# Substitutions in a minibinder against an Enterobacterales integrase

The target is an integrase from Enterobacterales.

Target sequence: MARKTKPLTDTEIKAAKPKDADYQLYDGDGLTLLIKSSGSKLWQFRYYRPLTKQRTKQSFGAYPAVSLSHARKLRAESRVLLAKDIDPQEHQKEQERNSQEAKTNTFLLVAERWWNVKKASVTEDYADDIWRSLERDVFPAIGDISVTEIKAHTLVKAVQPVQARGALETVRRLCQRINEVMIYAQNTGLIDAVPSVNIGKAFEKPQKKNMPSIRPDQLPQLMQTMRTASISMSTWCLFMWQLLTITRPAEAAEARWDEIDFDASEWKIPAARMKMNRDHTVPLSDEALSILEMMKSLSGNRELSSPVV

Starting binder sequence: MWNYRKYFRDKREYYLRQLREAESEEAREYYRELIGKIDSLTEFFEENFPGGSVSLEELFRFVAQ

Every structure and effect described here is computed, and none has been confirmed by experiment.

Trial 1. The predicted outcome of E23Q is an essentially unchanged complex with the target. E23 sits in a binder loop and only grazes the target's R278. Glutamine removes the charge and makes no lasting contact, and the binder shifts. That glancing approach to the arginine seems to be worth little, and the starting design remains the parent sequence.

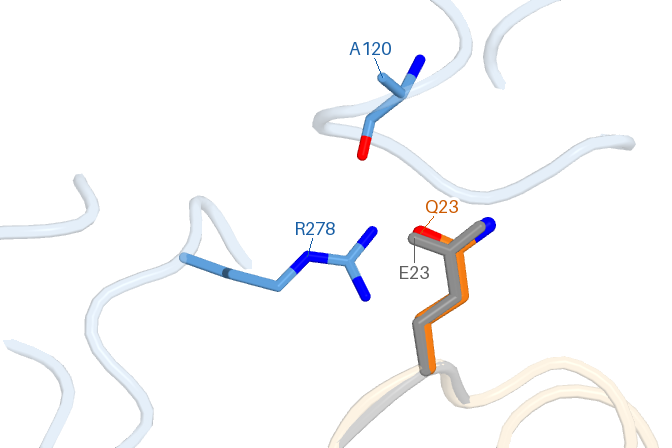
E23Q near target residues A120 and R278, with the old side chain in gray, the new one in orange and the target's residues in blue. Each close-up shows one of several predicted models, with close polar atoms joined by dashes; the text counts only contacts that most of the models share.

Trial 2. When R61L is modeled, the complex is about as stable as before. R61, in the binder's third helix, brushes the target's T225, and leucine settles against it properly. One small nonpolar contact here apparently adds little, so the substitution is not kept.

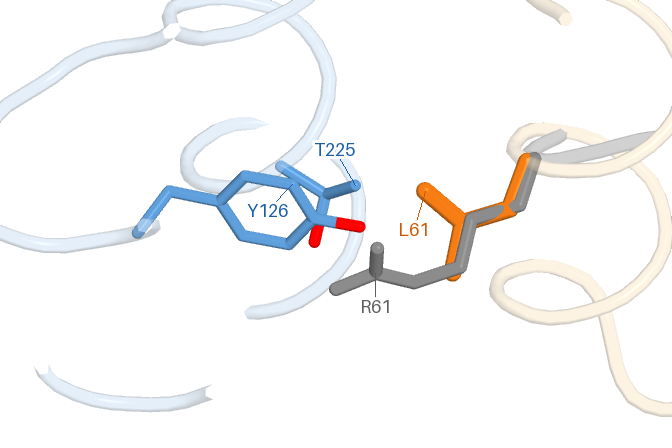
R61L with target residues Y126 and T225.

Trial 3. Once F44D and V63N are introduced, the predicted interaction persists largely unaltered. Binder position 44, in the second helix, has no stable target contact with either side chain. V63, in the third, rests on the target's W236 and F239, while the polar asparagine holds only F239. As the binder moves, its L59 also reaches F239, which may compensate. The parent sequence stays.

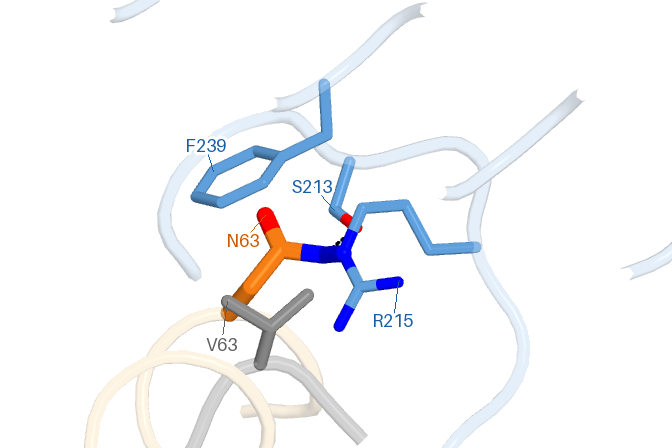
V63N with target residues S213, R215 and F239.

Trial 4. The way I read the prediction, L59S is a large loss for binding. L59, in the binder's third helix, lies against W236 and M240 on a target helix. With serine there is no reliable bound arrangement, so new contacts cannot be described. A small, polar side chain probably leaves this hydrophobic patch uncovered. Leucine stays.

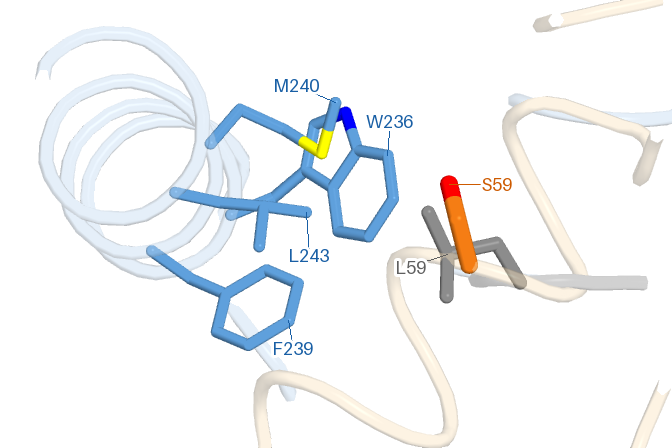
L59S with target residues W236, F239, M240 and L243.

Trial 5. The predicted effect of K11L on affinity is beneficial. K11, in the binder's first helix, leans on the target's I246 and hydrogen bonds to the backbone of P283. Leucine gives up that bond and packs against both residues as the binder shifts. A compact, uncharged side chain plausibly suits the space between an isoleucine and a proline better than lysine does. This variant becomes the parent sequence.

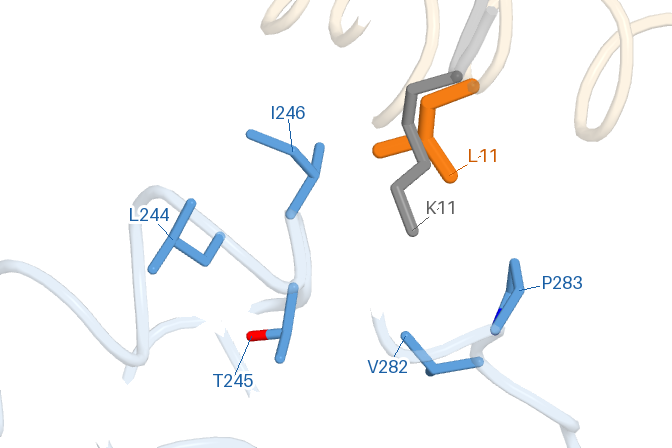
K11L with target residues L244, T245, I246, V282 and P283.

Trial 6. Together, Y7H and Y14H are predicted to stabilize the complex. Both lie in the binder's first helix. Y7 hydrogen bonds to the target backbone at L243, L244 and T245 and packs against L244 and I246, whereas histidine keeps only the bond and packing with L244. H14, like the tyrosine before it, bonds to the backbone of the target's T281 and rests on P283.

The binder resettles, and its Y30 gains a hydrogen bond to the target's H280. Smaller rings may let it seat better, but the contacts do not clearly explain the gain, and neither substitution can be credited alone. Both join L11 in the parent sequence.

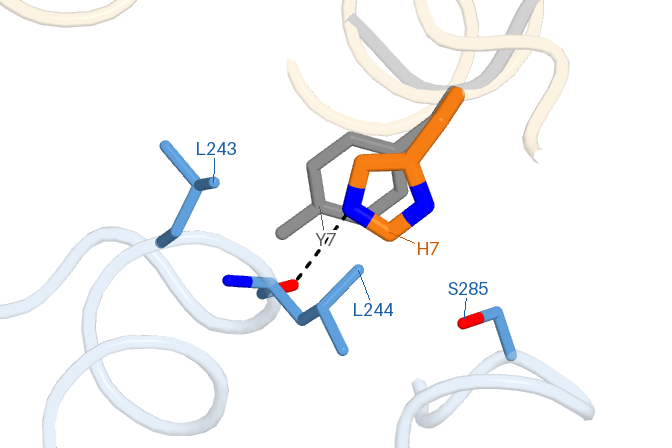
Y7H with target residues L243, L244 and S285.

Trial 7. When F8K is modeled, the complex is destabilized. F8, in the binder's first helix, makes only light contact with the target's L243 and I246. Lysine adds a hydrogen bond to the L243 backbone, but bringing a charge next to these hydrophobic residues may cost more than the bond returns. The ring might also support the binder's own fold. F8 stays.

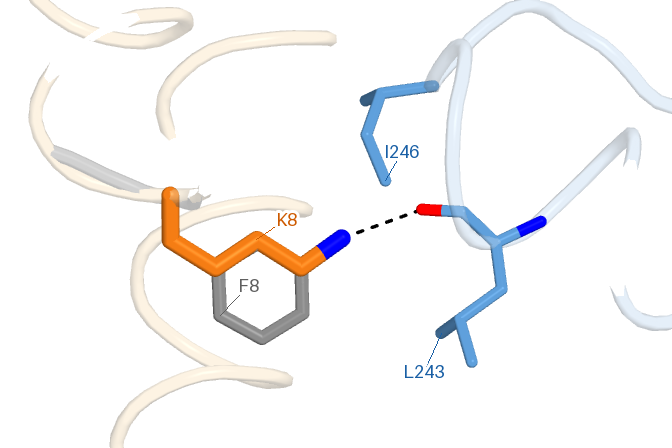
F8K with target residues L243 and I246.

Trial 8. With L41Y and F60Y introduced, the predicted interaction holds at about the same strength. In the binder's second helix, L41 touches the target's L243, and tyrosine extends to L219 and I246 as well. In the third, Y60 adds the target's I231 to the W236 contact that F60 makes. The binder shifts, however, and its second helix loses contacts with the target's M276 and T247 and the Y30 bond to H280. Gains and losses may cancel, and neither substitution is kept.

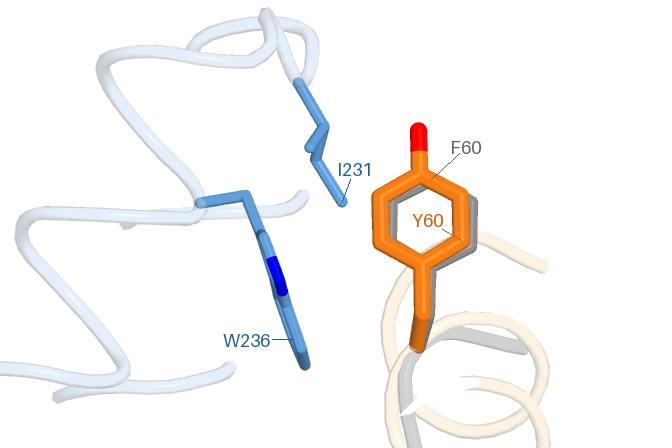
F60Y with target residues I231 and W236.

Trial 9. As I see the prediction, F60Y alone is a non-event for binding. Where the binder's F60 touches only the target's W236, tyrosine in a shifted complex also reaches T225, M226, A229 and I231 and hydrogen bonds to the I231 backbone. The contacts do not explain why so much extra reach brings no benefit. The parent sequence keeps F60.

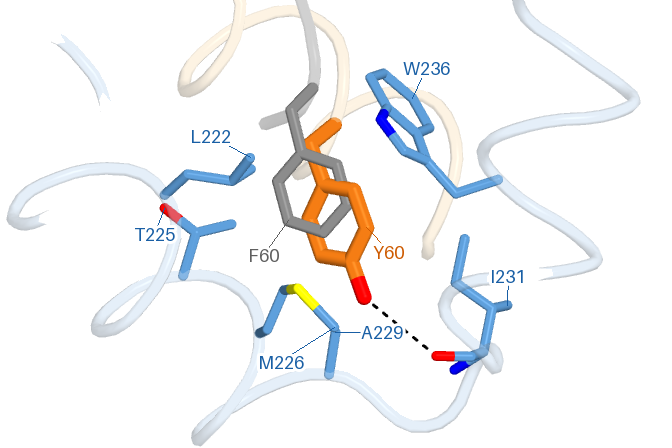
F60Y with target residues L222, T225, M226, A229, I231 and W236.

Trial 10. No real effect on affinity is expected from E26Q. E26, early in the binder's second helix, rests on M276 in a target loop. Glutamine has the same length and keeps that contact, adding a hydrogen bond to the backbone of the target's K275. Neither the charge nor the extra bond seems to matter much, and E26 stays.

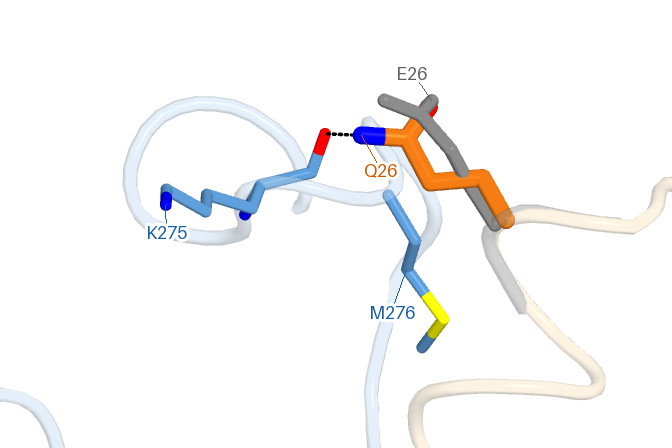
E26Q with target residues K275 and M276.

Trial 11. The predicted outcome of Y15Q with E26D is a less stable complex. Y15, in the binder's first helix, hydrogen bonds to the target backbone at T245 and I246 and packs against I246 and H280. Glutamine merely skims the target's H280, T281 and P283, and the shorter D26 hardly reaches M276.

The binder moves, losing its H14 bond to the target's T281 and bringing its K37 near the like charge of the target's R248. Losing the tyrosine is a plausible cause, though this trial cannot separate the two substitutions. Both are dropped.

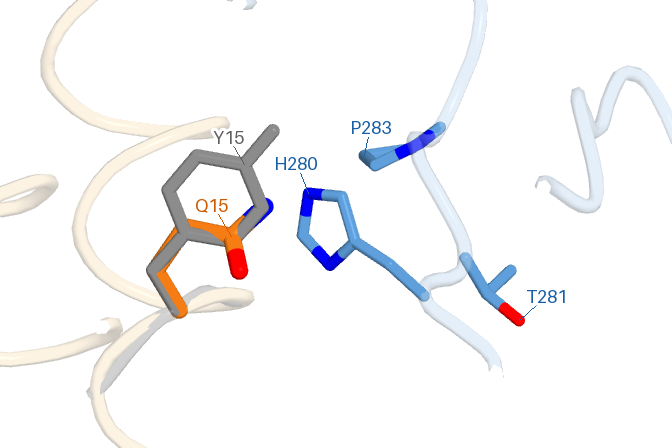
Y15Q with target residues H280, T281 and P283.

Trial 12. When P50E is modeled, the complex is largely unaffected. Position 50 lies in a binder loop, and neither proline nor glutamate keeps hold of the target, so the new charge has no steady partner there. A contact between the binder's A27 and the target's M276 disappears at no evident cost. The parent sequence stays.

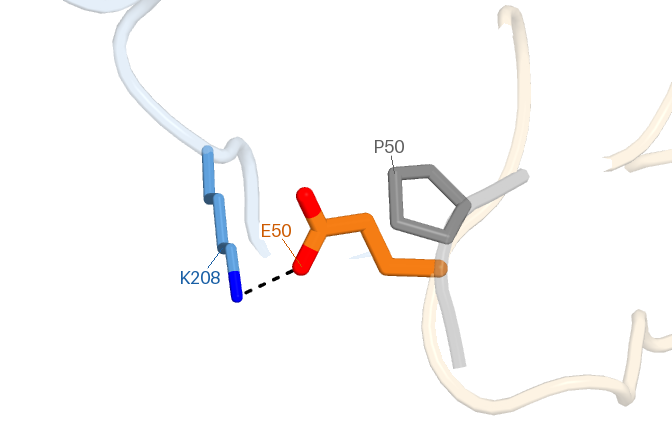
P50E with target residue K208.

Trial 13. Once L11Y is introduced, the predicted interaction remains much the same. Tyrosine keeps leucine's packing against the target's I246 and P283 and restores the P283 backbone bond that lysine made. The binder shifts, and its H14 and Y15 lose their bonds to the target backbone, which may offset the addition. Leucine and tyrosine both cover the two nonpolar residues without a charge, which may be what counts here. L11 stays.

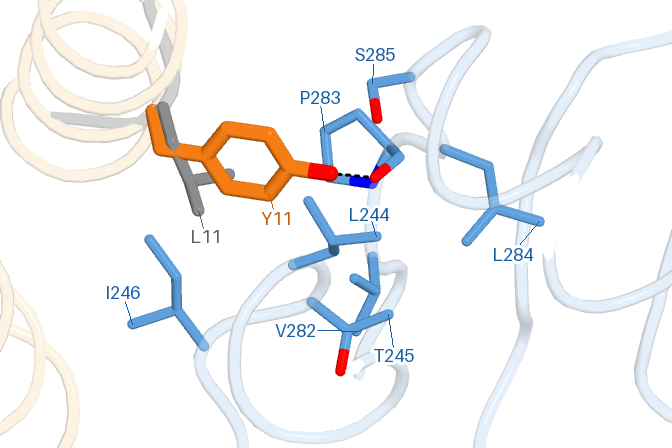
L11Y with target residues including I246, V282 and P283.

Trial 14. To my eye, L34G is a non-event for predicted binding. L34, in the binder's second helix, sits against the target's T247, while glycine only grazes I246. The binder rearranges: K37 replaces Y15 against the target's I246, Y15 replaces Y30 in bonding to H280, and H7 bonds to S285. These new contacts may make up for the missing side chain. The substitution is not carried forward.

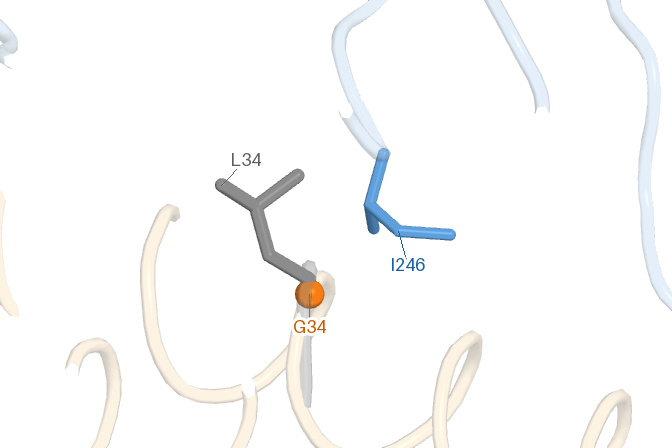
L34G with target residue I246.

Trial 15. The predicted effect of Y15P with F60Y on affinity is strongly detrimental. Proline keeps none of Y15's contacts with the target's T245, I246 and H280, and it tends to disrupt a helix. The binder's neighboring H14 also lets go of the target's T281 and P283. Y60 touches the target's W236, just as F60 does. Since F60Y alone is neutral, Y15P is the likely cause, through lost contacts, a distorted first helix or both. Neither is kept.

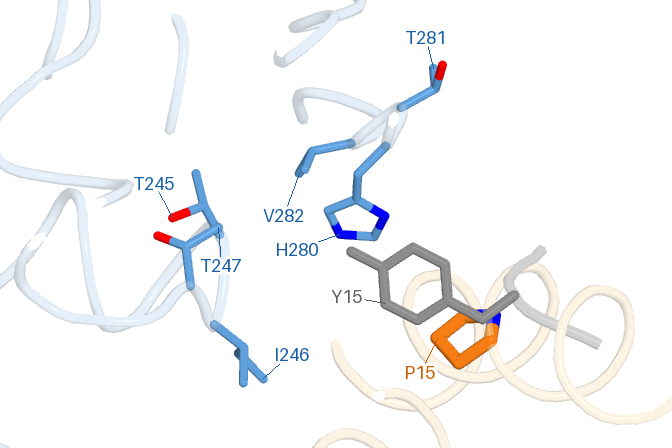
Y15P with target residues including T245, I246 and H280.

Trial 16. Together, F45V and R61V are predicted to destabilize the complex severely. F45, in the binder's second helix, rests on the target's L243, a contact the shorter valine loses. Position 61 has no stable target contact before or after. In the shifted complex, the binder's L59 leaves the target's W236 and M240, and its V63 leaves W236.

F45 may brace the third helix against that patch. Valine is also a poor helix former at either position, so the blame cannot be assigned to one substitution. The parent sequence stays.

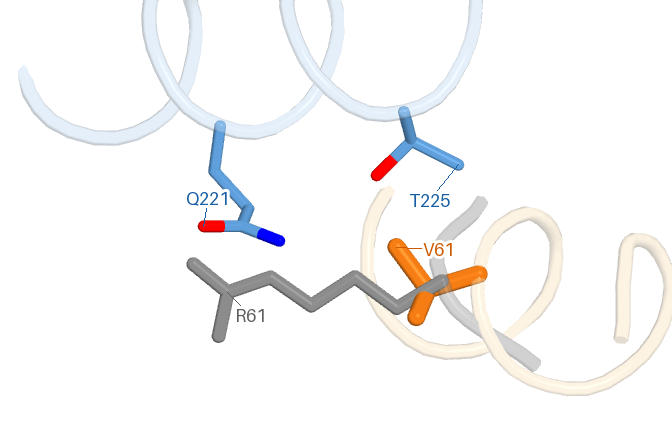
R61V with target residues Q221 and T225.

Trial 17. When F49M and R61K are modeled, the complex is about as stable as before. Neither binder position, 49 in a loop or 61 in the third helix, holds the target with the old or new side chain. Both substitutions are conservative, keeping one site hydrophobic and the other positive, which probably explains the small effect. Neither is kept.

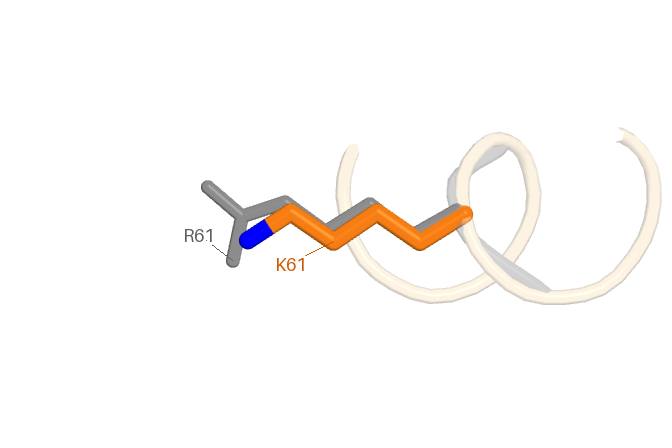
R61K, with no target residue close enough to be drawn.

The best design is the parent sequence from trial 6, carrying Y7H, K11L and Y14H. It is predicted to bind better than the starting design, with a confidently modeled interface.

Final binder sequence: MWNYRKHFRDLREHYLRQLREAESEEAREYYRELIGKIDSLTEFFEENFPGGSVSLEELFRFVAQ

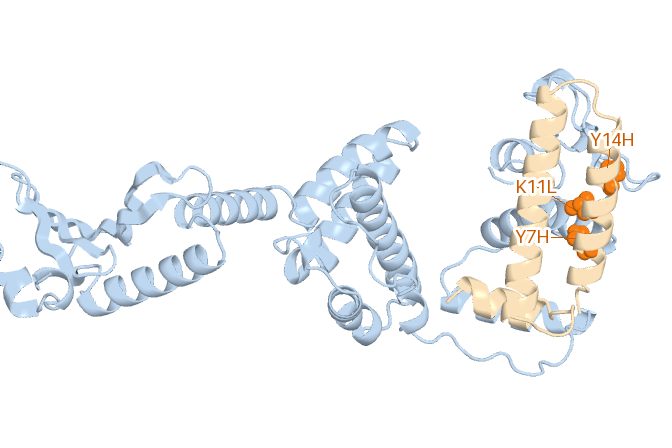
The whole final complex, with the target in pale blue, the binder in pale orange and the side chains at 7, 11 and 14 as orange spheres.

Against this target, the predictions favor hydrophobic cover for the helical surface formed by W236, F239, M240 and L243. The binder supplies it with L59, F60 and V63, plus L41 and F45. Position 59 appears to need a substantial nonpolar side chain, and a large one is the safer choice at 45. Position 60 accepts either phenylalanine or tyrosine.

Along the target's L244 to I246 and H280 to P283, the predictions favor an uncharged residue with a nonpolar surface at binder position 11, histidines as a pair at 7 and 14, and tyrosine at 15, where it both packs and reaches the target backbone. In the second helix, Y30 bonds to the target's E251 and H280, Y31 bonds to H280, and E33 forms a salt bridge with R248, although no trial tests these positions.

The predictions argue against serine at 59, lysine at 8 or 11 and proline at 15, and against the pairs Y15Q with E26D and F45V with R61V. They also give little reason to chase extra hydrogen bonds, since those added at binder positions 8, 11, 26 and 60 bring no predicted gain.